# Antibody Fv variants against a bacterial HigA-family addiction module antidote protein

Target sequence: MRMHNPPHPGEIIREFCIAPLNLSVTEAADALGVTRKTLSTLLNGRSGISPEMALRLSKVFGRTPEGWLRLQLQFDLWKTQQSVDIRKLKRVEANV

Starting Fv, with the heavy chain (HC) and light chain (LC) each numbered sequentially: VH: QITLKESGPTLVKPTQTLTLTCTVSGFSVSEAVLHWIRQPPGKALEWLGVIFRRDRKSYNAAFMSRLTITKDNSKNQVVLTMNNMDPVDTATYYCARIVGIRVGIGYWGQGTLVTVSS VL: DIQMTQSPSSLSASVGDRVTITCKASQDVFTDLAWYQQKPGKAPKLLIYDASSRYTGVPDRFSGSGYGTDFTFTISSLQPEDIATYFCQQKDQLPYTFGQGTKLEIK

Modelled complex:
Amino acid sequence: MRMHNPPHPGEIIREFCIAPLNLSVTEAADALGVTRKTLSTLLNGRSGISPEMALRLSKVFGRTPEGWLRLQLQFDLWKTQQSVDIRKLKRVEANV
Amino acid sequence: QITLKESGPTLVKPTQTLTLTCTVSGFSVSEAVLHWIRQPPGKALEWLGVIFRRDRKSYNAAFMSRLTITKDNSKNQVVLTMNNMDPVDTATYYCARIVGIRVGIGYWGQGTLVTVSS
Amino acid sequence: DIQMTQSPSSLSASVGDRVTITCKASQDVFTDLAWYQQKPGKAPKLLIYDASSRYTGVPDRFSGSGYGTDFTFTISSLQPEDIATYFCQQKDQLPYTFGQGTKLEIK
């Protein structure tokens, strides 16, 4: 069963990383080596997890960089599926 | 000391609505992420849903049509509501608190058995 | 959803034995894998997180390893108090999913 309306990765970072460690956004940004604005933009869902951010998140909070990127992938695919119509597209088949 | 305790009816008739309350102490529900998880007798645990600090909810697709999770910050409680109960919903119901992304769920209530039968 | 399959479903061993339980994920969960102990009538107790890290207060005889889809849980020297059901859980994505459990008994 696939999650309906998965949370944005920023919500996961806020709720599963920052809050449990009792960190402010400023303290978390300092730990990640980014500006408060950069982190806040991600936490509010206005940006996604880049590969560089995935490495930073992995080092500071744990989880593999690949695991962080998969969260972003899953959110992006779900969100895009709500607006993109691919029903008219057809599989290109190999000639055997 | 962090504690979670589930309360509610132990017997529910088919088609009725189940309401379970998780009362917590040692922390505020406004500052925590809380999960509902159930375990049918002799079977694997099933994750039902989560409520985040900012009132967003995410539900298991299998249950989302009949499941609601809410908070009551003034009572320090999280509430599970599940409509249209069926005998297959007989299970021990747990509330649980996440420790963090790396550790995952580290705090569990003792659970409450809910039996669904005529 | 990610399905978690454990092996064996039950196990009988003697005190002092090395016990090994495996868990297989239906897709890559990297290291986002936990192991729990559950005694009858009790809530699950977290033992191992992040595939190989012991939770607070968990004795050294409990260990875990693996990456991706294949994971192993080991009790290096079985103790009488280790009688329980053990199960894995993936925490890579929601919904969280759990193995069916391995019931461990002492001979």

All structures and binding outcomes described here were computed, not measured.

## CDR-H2 and CDR-L3 along the target's N-terminal region

Introduced into the starting Fv, HC F52→K gave a lower predicted affinity. The phenylalanine in CDR-H2 had rested against target P7, E11, I12, E15 and F16, whereas the lysine variant could not be placed reliably. A positive charge might seem suited to the nearby glutamates, but it probably could not replace the ring's broad nonpolar surface. The starting Fv remained the parent sequence.

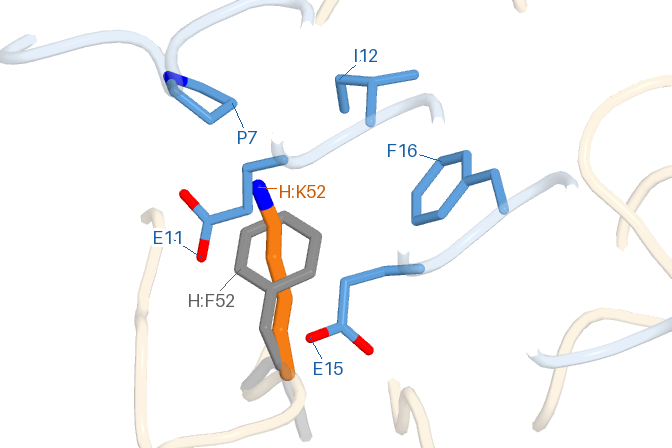
HC F52→K laid onto the parent's pose near target P7, E11, I12, E15 and F16, with the old side chain gray, the new one orange and target residues blue. The close-ups each come from a single predicted structure, whose polar contacts are dashed; the text counts only contacts that most of the models share.

For LC L94→F, the computed verdict was an improved binder. Leucine at this CDR-L3 position had touched only target M3. Phenylalanine kept that contact and reached P7, while HC I101 gained contact with target F61. The larger ring plausibly covered the nonpolar methionine and proline more fully. This variant became the parent sequence.

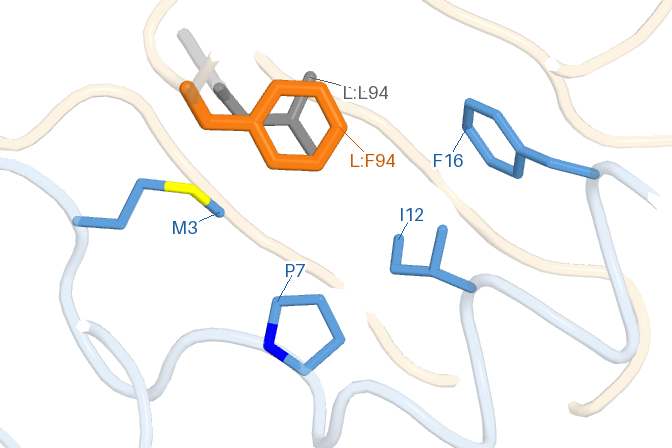
LC L94→F beside target M3, P7, I12 and F16.

HC R54→S had essentially no effect on modelled binding. The CDR-H2 arginine had sat close to target R14, a like charge, and serine only grazed E11 and E15. LC K91 also gained a backbone hydrogen bond to target R63. Any repulsion between the arginines apparently cost little, and the mutation was not kept.

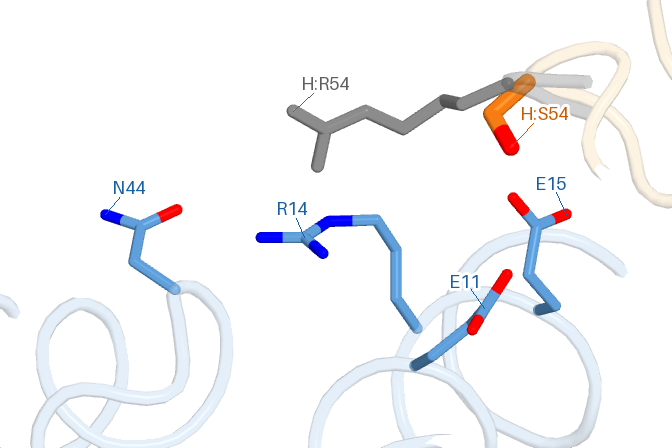
HC R54→S with target E11, R14, E15 and N44.

## The surface around target F16 and F61

Given HC R102→N, the variant was expected to fall short of the parent sequence in binding the target. Arginine in CDR-H3 had lain against target F61 and G62, but asparagine reached only G62. The shorter side chain probably gave up useful packing, and a backbone hydrogen bond gained between LC K91 and target R63 did not compensate. Arginine stayed.

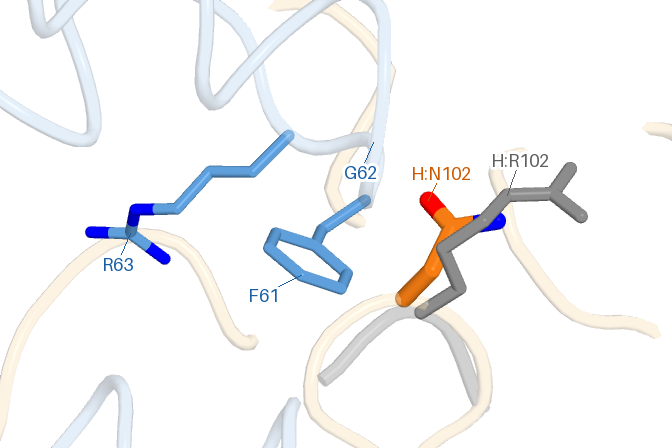
HC R102→N next to target F61, G62 and R63.

For the HC V33→I variant, the interface was predicted to bind worse. Valine in CDR-H1 had contacted target E15 and F16, and no dependable arrangement emerged with isoleucine. Since the mutation added just one carbon and kept the branched, nonpolar character, limited space was a plausible cause. Valine was retained.

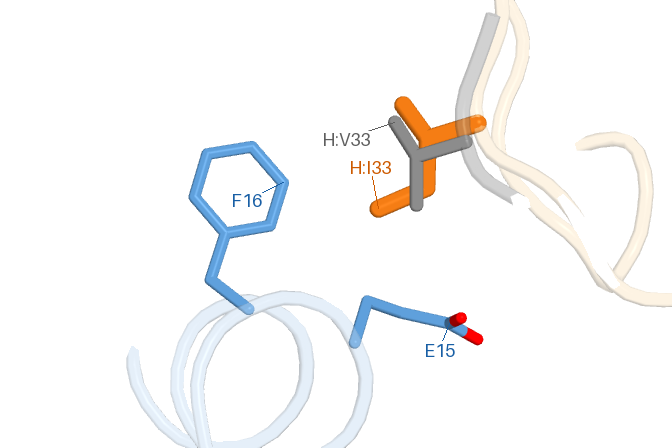
HC V33→I beside target E15 and F16.

With LC F94→D, computed binding suffered severely. The ring had covered target M3 and P7, whereas the aspartate variant yielded no trustworthy binding geometry. A short carboxylate offers little nonpolar surface and is costly to strip of water, which likely made it a poor match for this patch. The parent sequence kept phenylalanine.

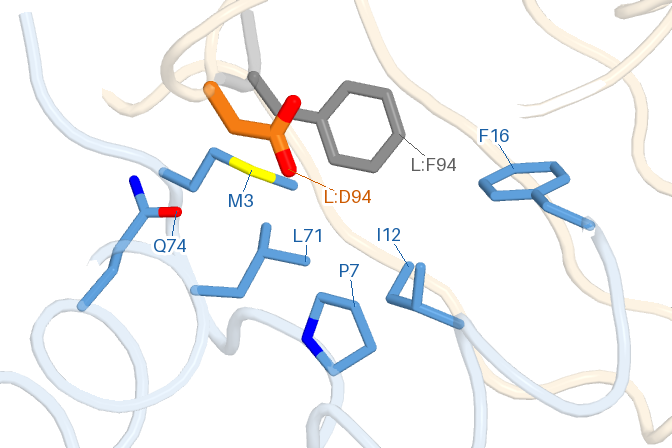
LC F94→D among target M3, P7, I12, F16, L71 and Q74.

Introduced into CDR-H3, HC I101→Y greatly compromised predicted affinity. Isoleucine had nestled among target F16, C17, F61, R63 and W68, with its backbone hydrogen-bonded to that of F16. The tyrosine variant's placement was uncertain. Its long, rigid ring may have been too large for the pocket, disturbing the backbone pairing as well. The mutation was dropped.

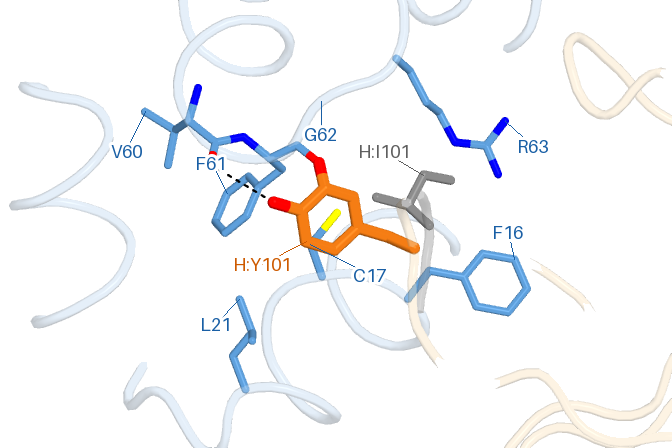
HC I101→Y with target F16, C17, L21, F61 and R63.

## Target R63 and R70, and the contacts beside F16

The predicted verdict on LC D92→E was a roughly equivalent binder. Both acids at this CDR-L3 position formed salt bridges with target R63 and R70 and a backbone hydrogen bond to R63, and glutamate also leaned against R70. Among other shifts, target Q74 lost a hydrogen bond from LC Q93 and gained a backbone hydrogen bond with LC F94. The site seemed to accept the extra length without benefit, so the parent sequence was unchanged.

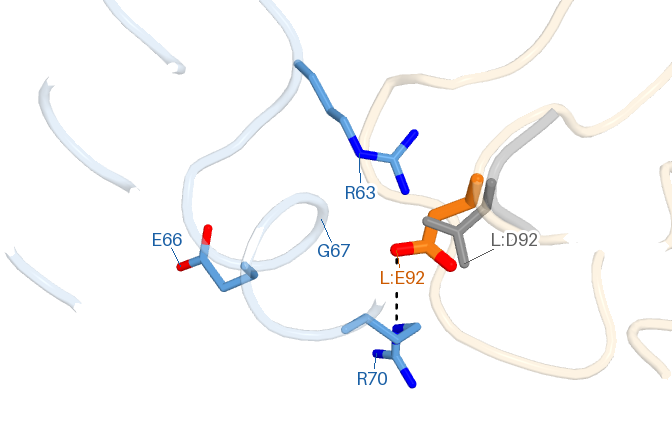
LC D92→E near target R63, E66, G67 and R70.

HC I98→L was strongly favorable for modelled binding. Both isomers at this CDR-H3 position touched target F16, and the only added interaction was a backbone hydrogen bond between HC R54 and target E15. Moving the side-chain branch farther from the backbone may have eased the fit, but the contacts did not explain so large a gain. The mutation joined LC L94→F in the parent sequence.

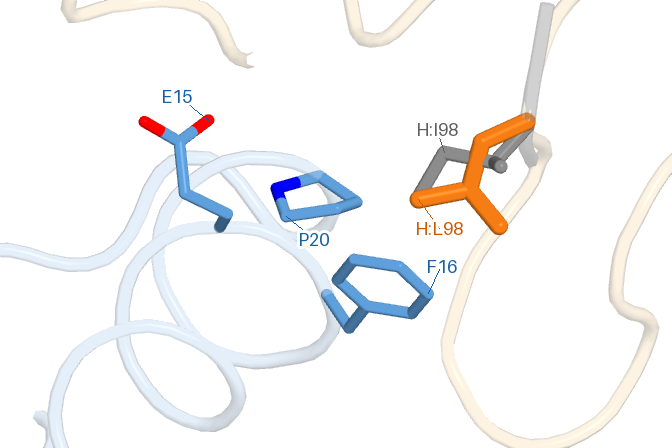
HC I98→L beside target E15, F16 and P20.

Given HC L98→Y, the variant was expected to bind far more weakly than the parent sequence. Tyrosine still met target F16, as leucine had. HC R102 lost contact with target G62, while HC R56 gained a hydrogen bond to target N5 and LC F94 reached target F16. These shifts suggested that the bulky ring distorted a close fit, and that added contacts alone were a poor guide. Leucine stayed.

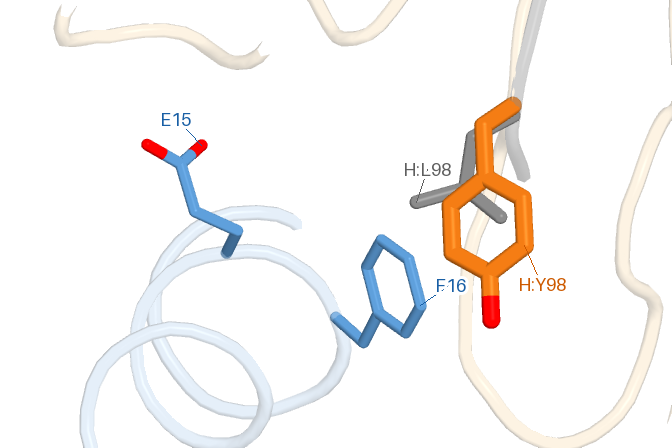
HC L98→Y with target E15 and F16.

For the LC D92→Y variant, the computed interface bound less well. Tyrosine kept the backbone hydrogen bond to target R63 but exchanged the salt bridges for packing against G67 and R70. Although LC Q93 gained a hydrogen bond to target R70, LC D28 lost its backbone bond to that residue, and LC F30 came away from target G67 and R70. The ring may have crowded out its CDR-L1 neighbors, and it was not carried forward.

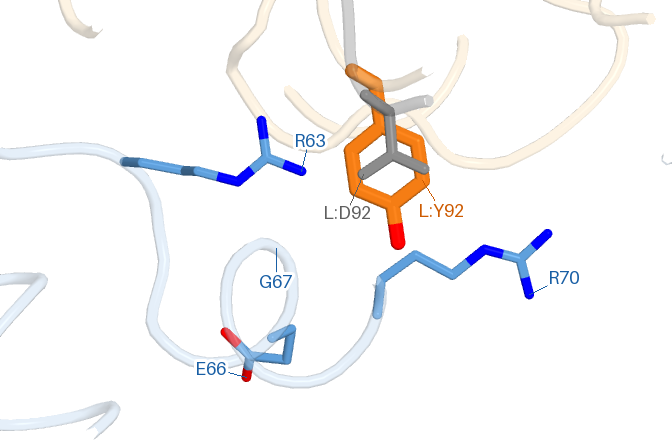
LC D92→Y near target R63, E66, G67 and R70.

## CDR-H2 and CDR-H1 at target E15

As for HC F52→Y, predicted binding suffered. Tyrosine retained contact with target E15 and F16 but lost P7, E11 and I12. HC R56 also lost its contact with target P7 and its hydrogen bond to the N5 backbone. The added hydroxyl probably could not be accommodated without shifting the loop. Phenylalanine was kept.

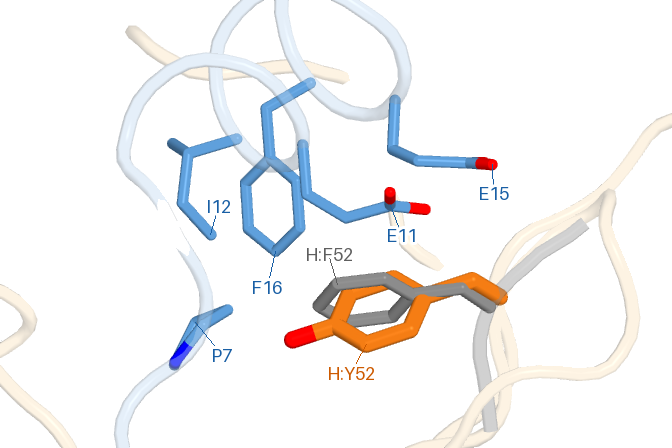
HC F52→Y among target P7, E11, I12, E15 and F16.

Introduced into CDR-H1, HC V33→K gave a much lower expected affinity. Valine had fitted against target E15 and F16, while the lysine variant had no reliably modelled position. Any attraction to E15 was apparently outweighed by the difficulty of housing a long, charged side chain, consistent with the tight space suggested by isoleucine. The parent sequence stood.

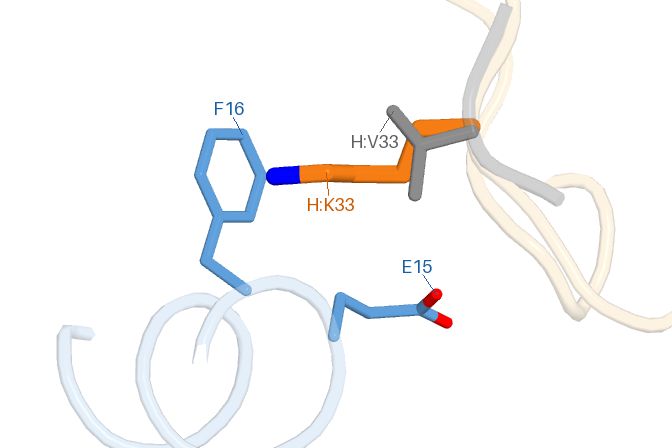
HC V33→K laid onto the parent's pose beside target E15 and F16.

## The LC at target R63 and the HC at target I12

For LC D92→L, the modelled verdict was an improved binder. Like tyrosine, leucine gave up the salt bridges, kept the backbone hydrogen bond to target R63 and lay against G67 and R70. LC Q93 again gained a hydrogen bond to target R70, but this time LC D28 and F30 kept their contacts. Moderate nonpolar bulk therefore seemed more useful here than charge, provided the neighbors were undisturbed. This variant became the parent sequence.

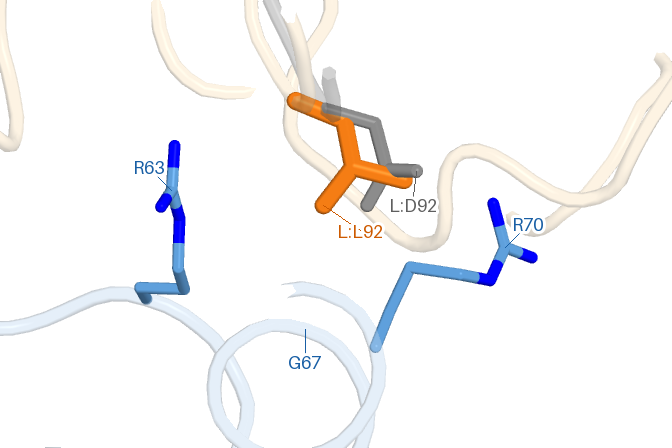
LC D92→L with target R63, G67 and R70.

LC D32→Q was unfavorable for predicted binding. Glutamine in CDR-L1 still touched target R63 but lacked aspartate's salt bridge. Elsewhere, HC W47 and LC P95 gained contact with target M3, while HC F52, LC D28 and LC F30 lost interactions with target I12, R70 and G67, respectively. With LC 92 now neutral, the mutation removed the remaining acidic partner of target R63, a likely reason for the decline. Aspartate stayed.

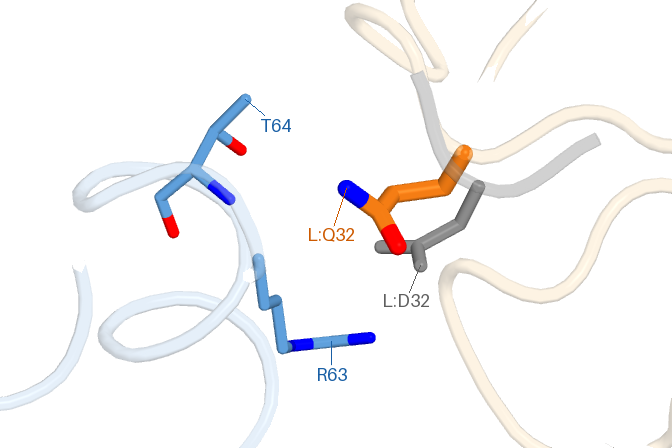
LC D32→Q beside target R63 and T64.

Given HC F52→L, the variant was expected to bind less well than the parent sequence. Leucine reached target E11 and E15 but not P7, I12 or F16. HC V33 picked up contact with target F16, yet HC R56 again lost its hold on target N5 and P7. Together with the lysine and tyrosine variants, this suggested that the site needed both the shape and the nonpolar character of phenylalanine. The mutation was not kept.

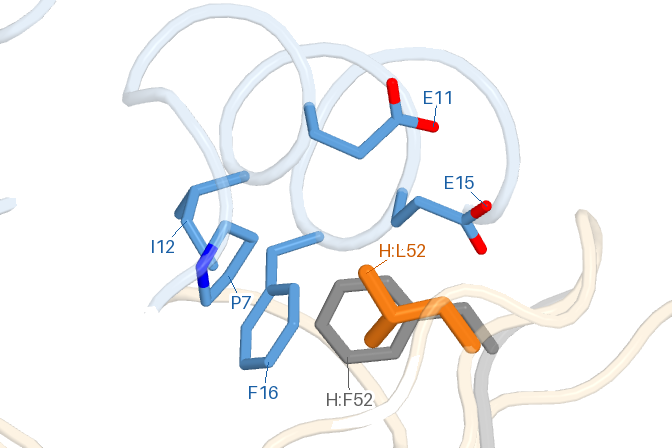
HC F52→L among target P7, E11, I12, E15 and F16.

## The whole interface

The best design combined HC I98→L with LC D92→L/L94→F. It was predicted to bind far better than the starting Fv, and its interface was modelled with confidence.

Final sequence: VH: QITLKESGPTLVKPTQTLTLTCTVSGFSVSEAVLHWIRQPPGKALEWLGVIFRRDRKSYNAAFMSRLTITKDNSKNQVVLTMNNMDPVDTATYYCARLVGIRVGIGYWGQGTLVTVSS VL: DIQMTQSPSSLSASVGDRVTITCKASQDVFTDLAWYQQKPGKAPKLLIYDASSRYTGVPDRFSGSGYGTDFTFTISSLQPEDIATYFCQQKLQFPYTFGQGTKLEIK

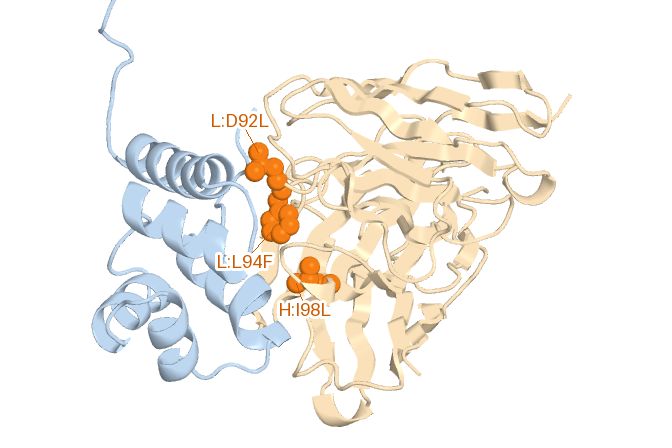
The final complex, with the target pale blue, the binder pale orange and side chains that differ from the start shown as orange spheres.

The predictions favored closely fitted nonpolar side chains around target F16: phenylalanine at HC 52, leucine at HC 98, isoleucine at HC 101 and a small valine at HC 33. They also favored phenylalanine at LC 94 over target M3 and P7, and the long arginine at HC 102 near target G62. Around target R63 and R70, the preferred pairing was an acid at LC 32 with leucine at LC 92, while HC 54 accepted either arginine or serine.

The predictions argued against charges at HC 33, HC 52 and LC 94, against extra bulk at HC 33, and against neutralizing LC 32. Tyrosine was disfavored wherever it was tried, at HC 52, 98 and 101 and at LC 92. Overall, they favored matching a side chain's size and shape to its site over simply pairing it with a nearby opposite charge.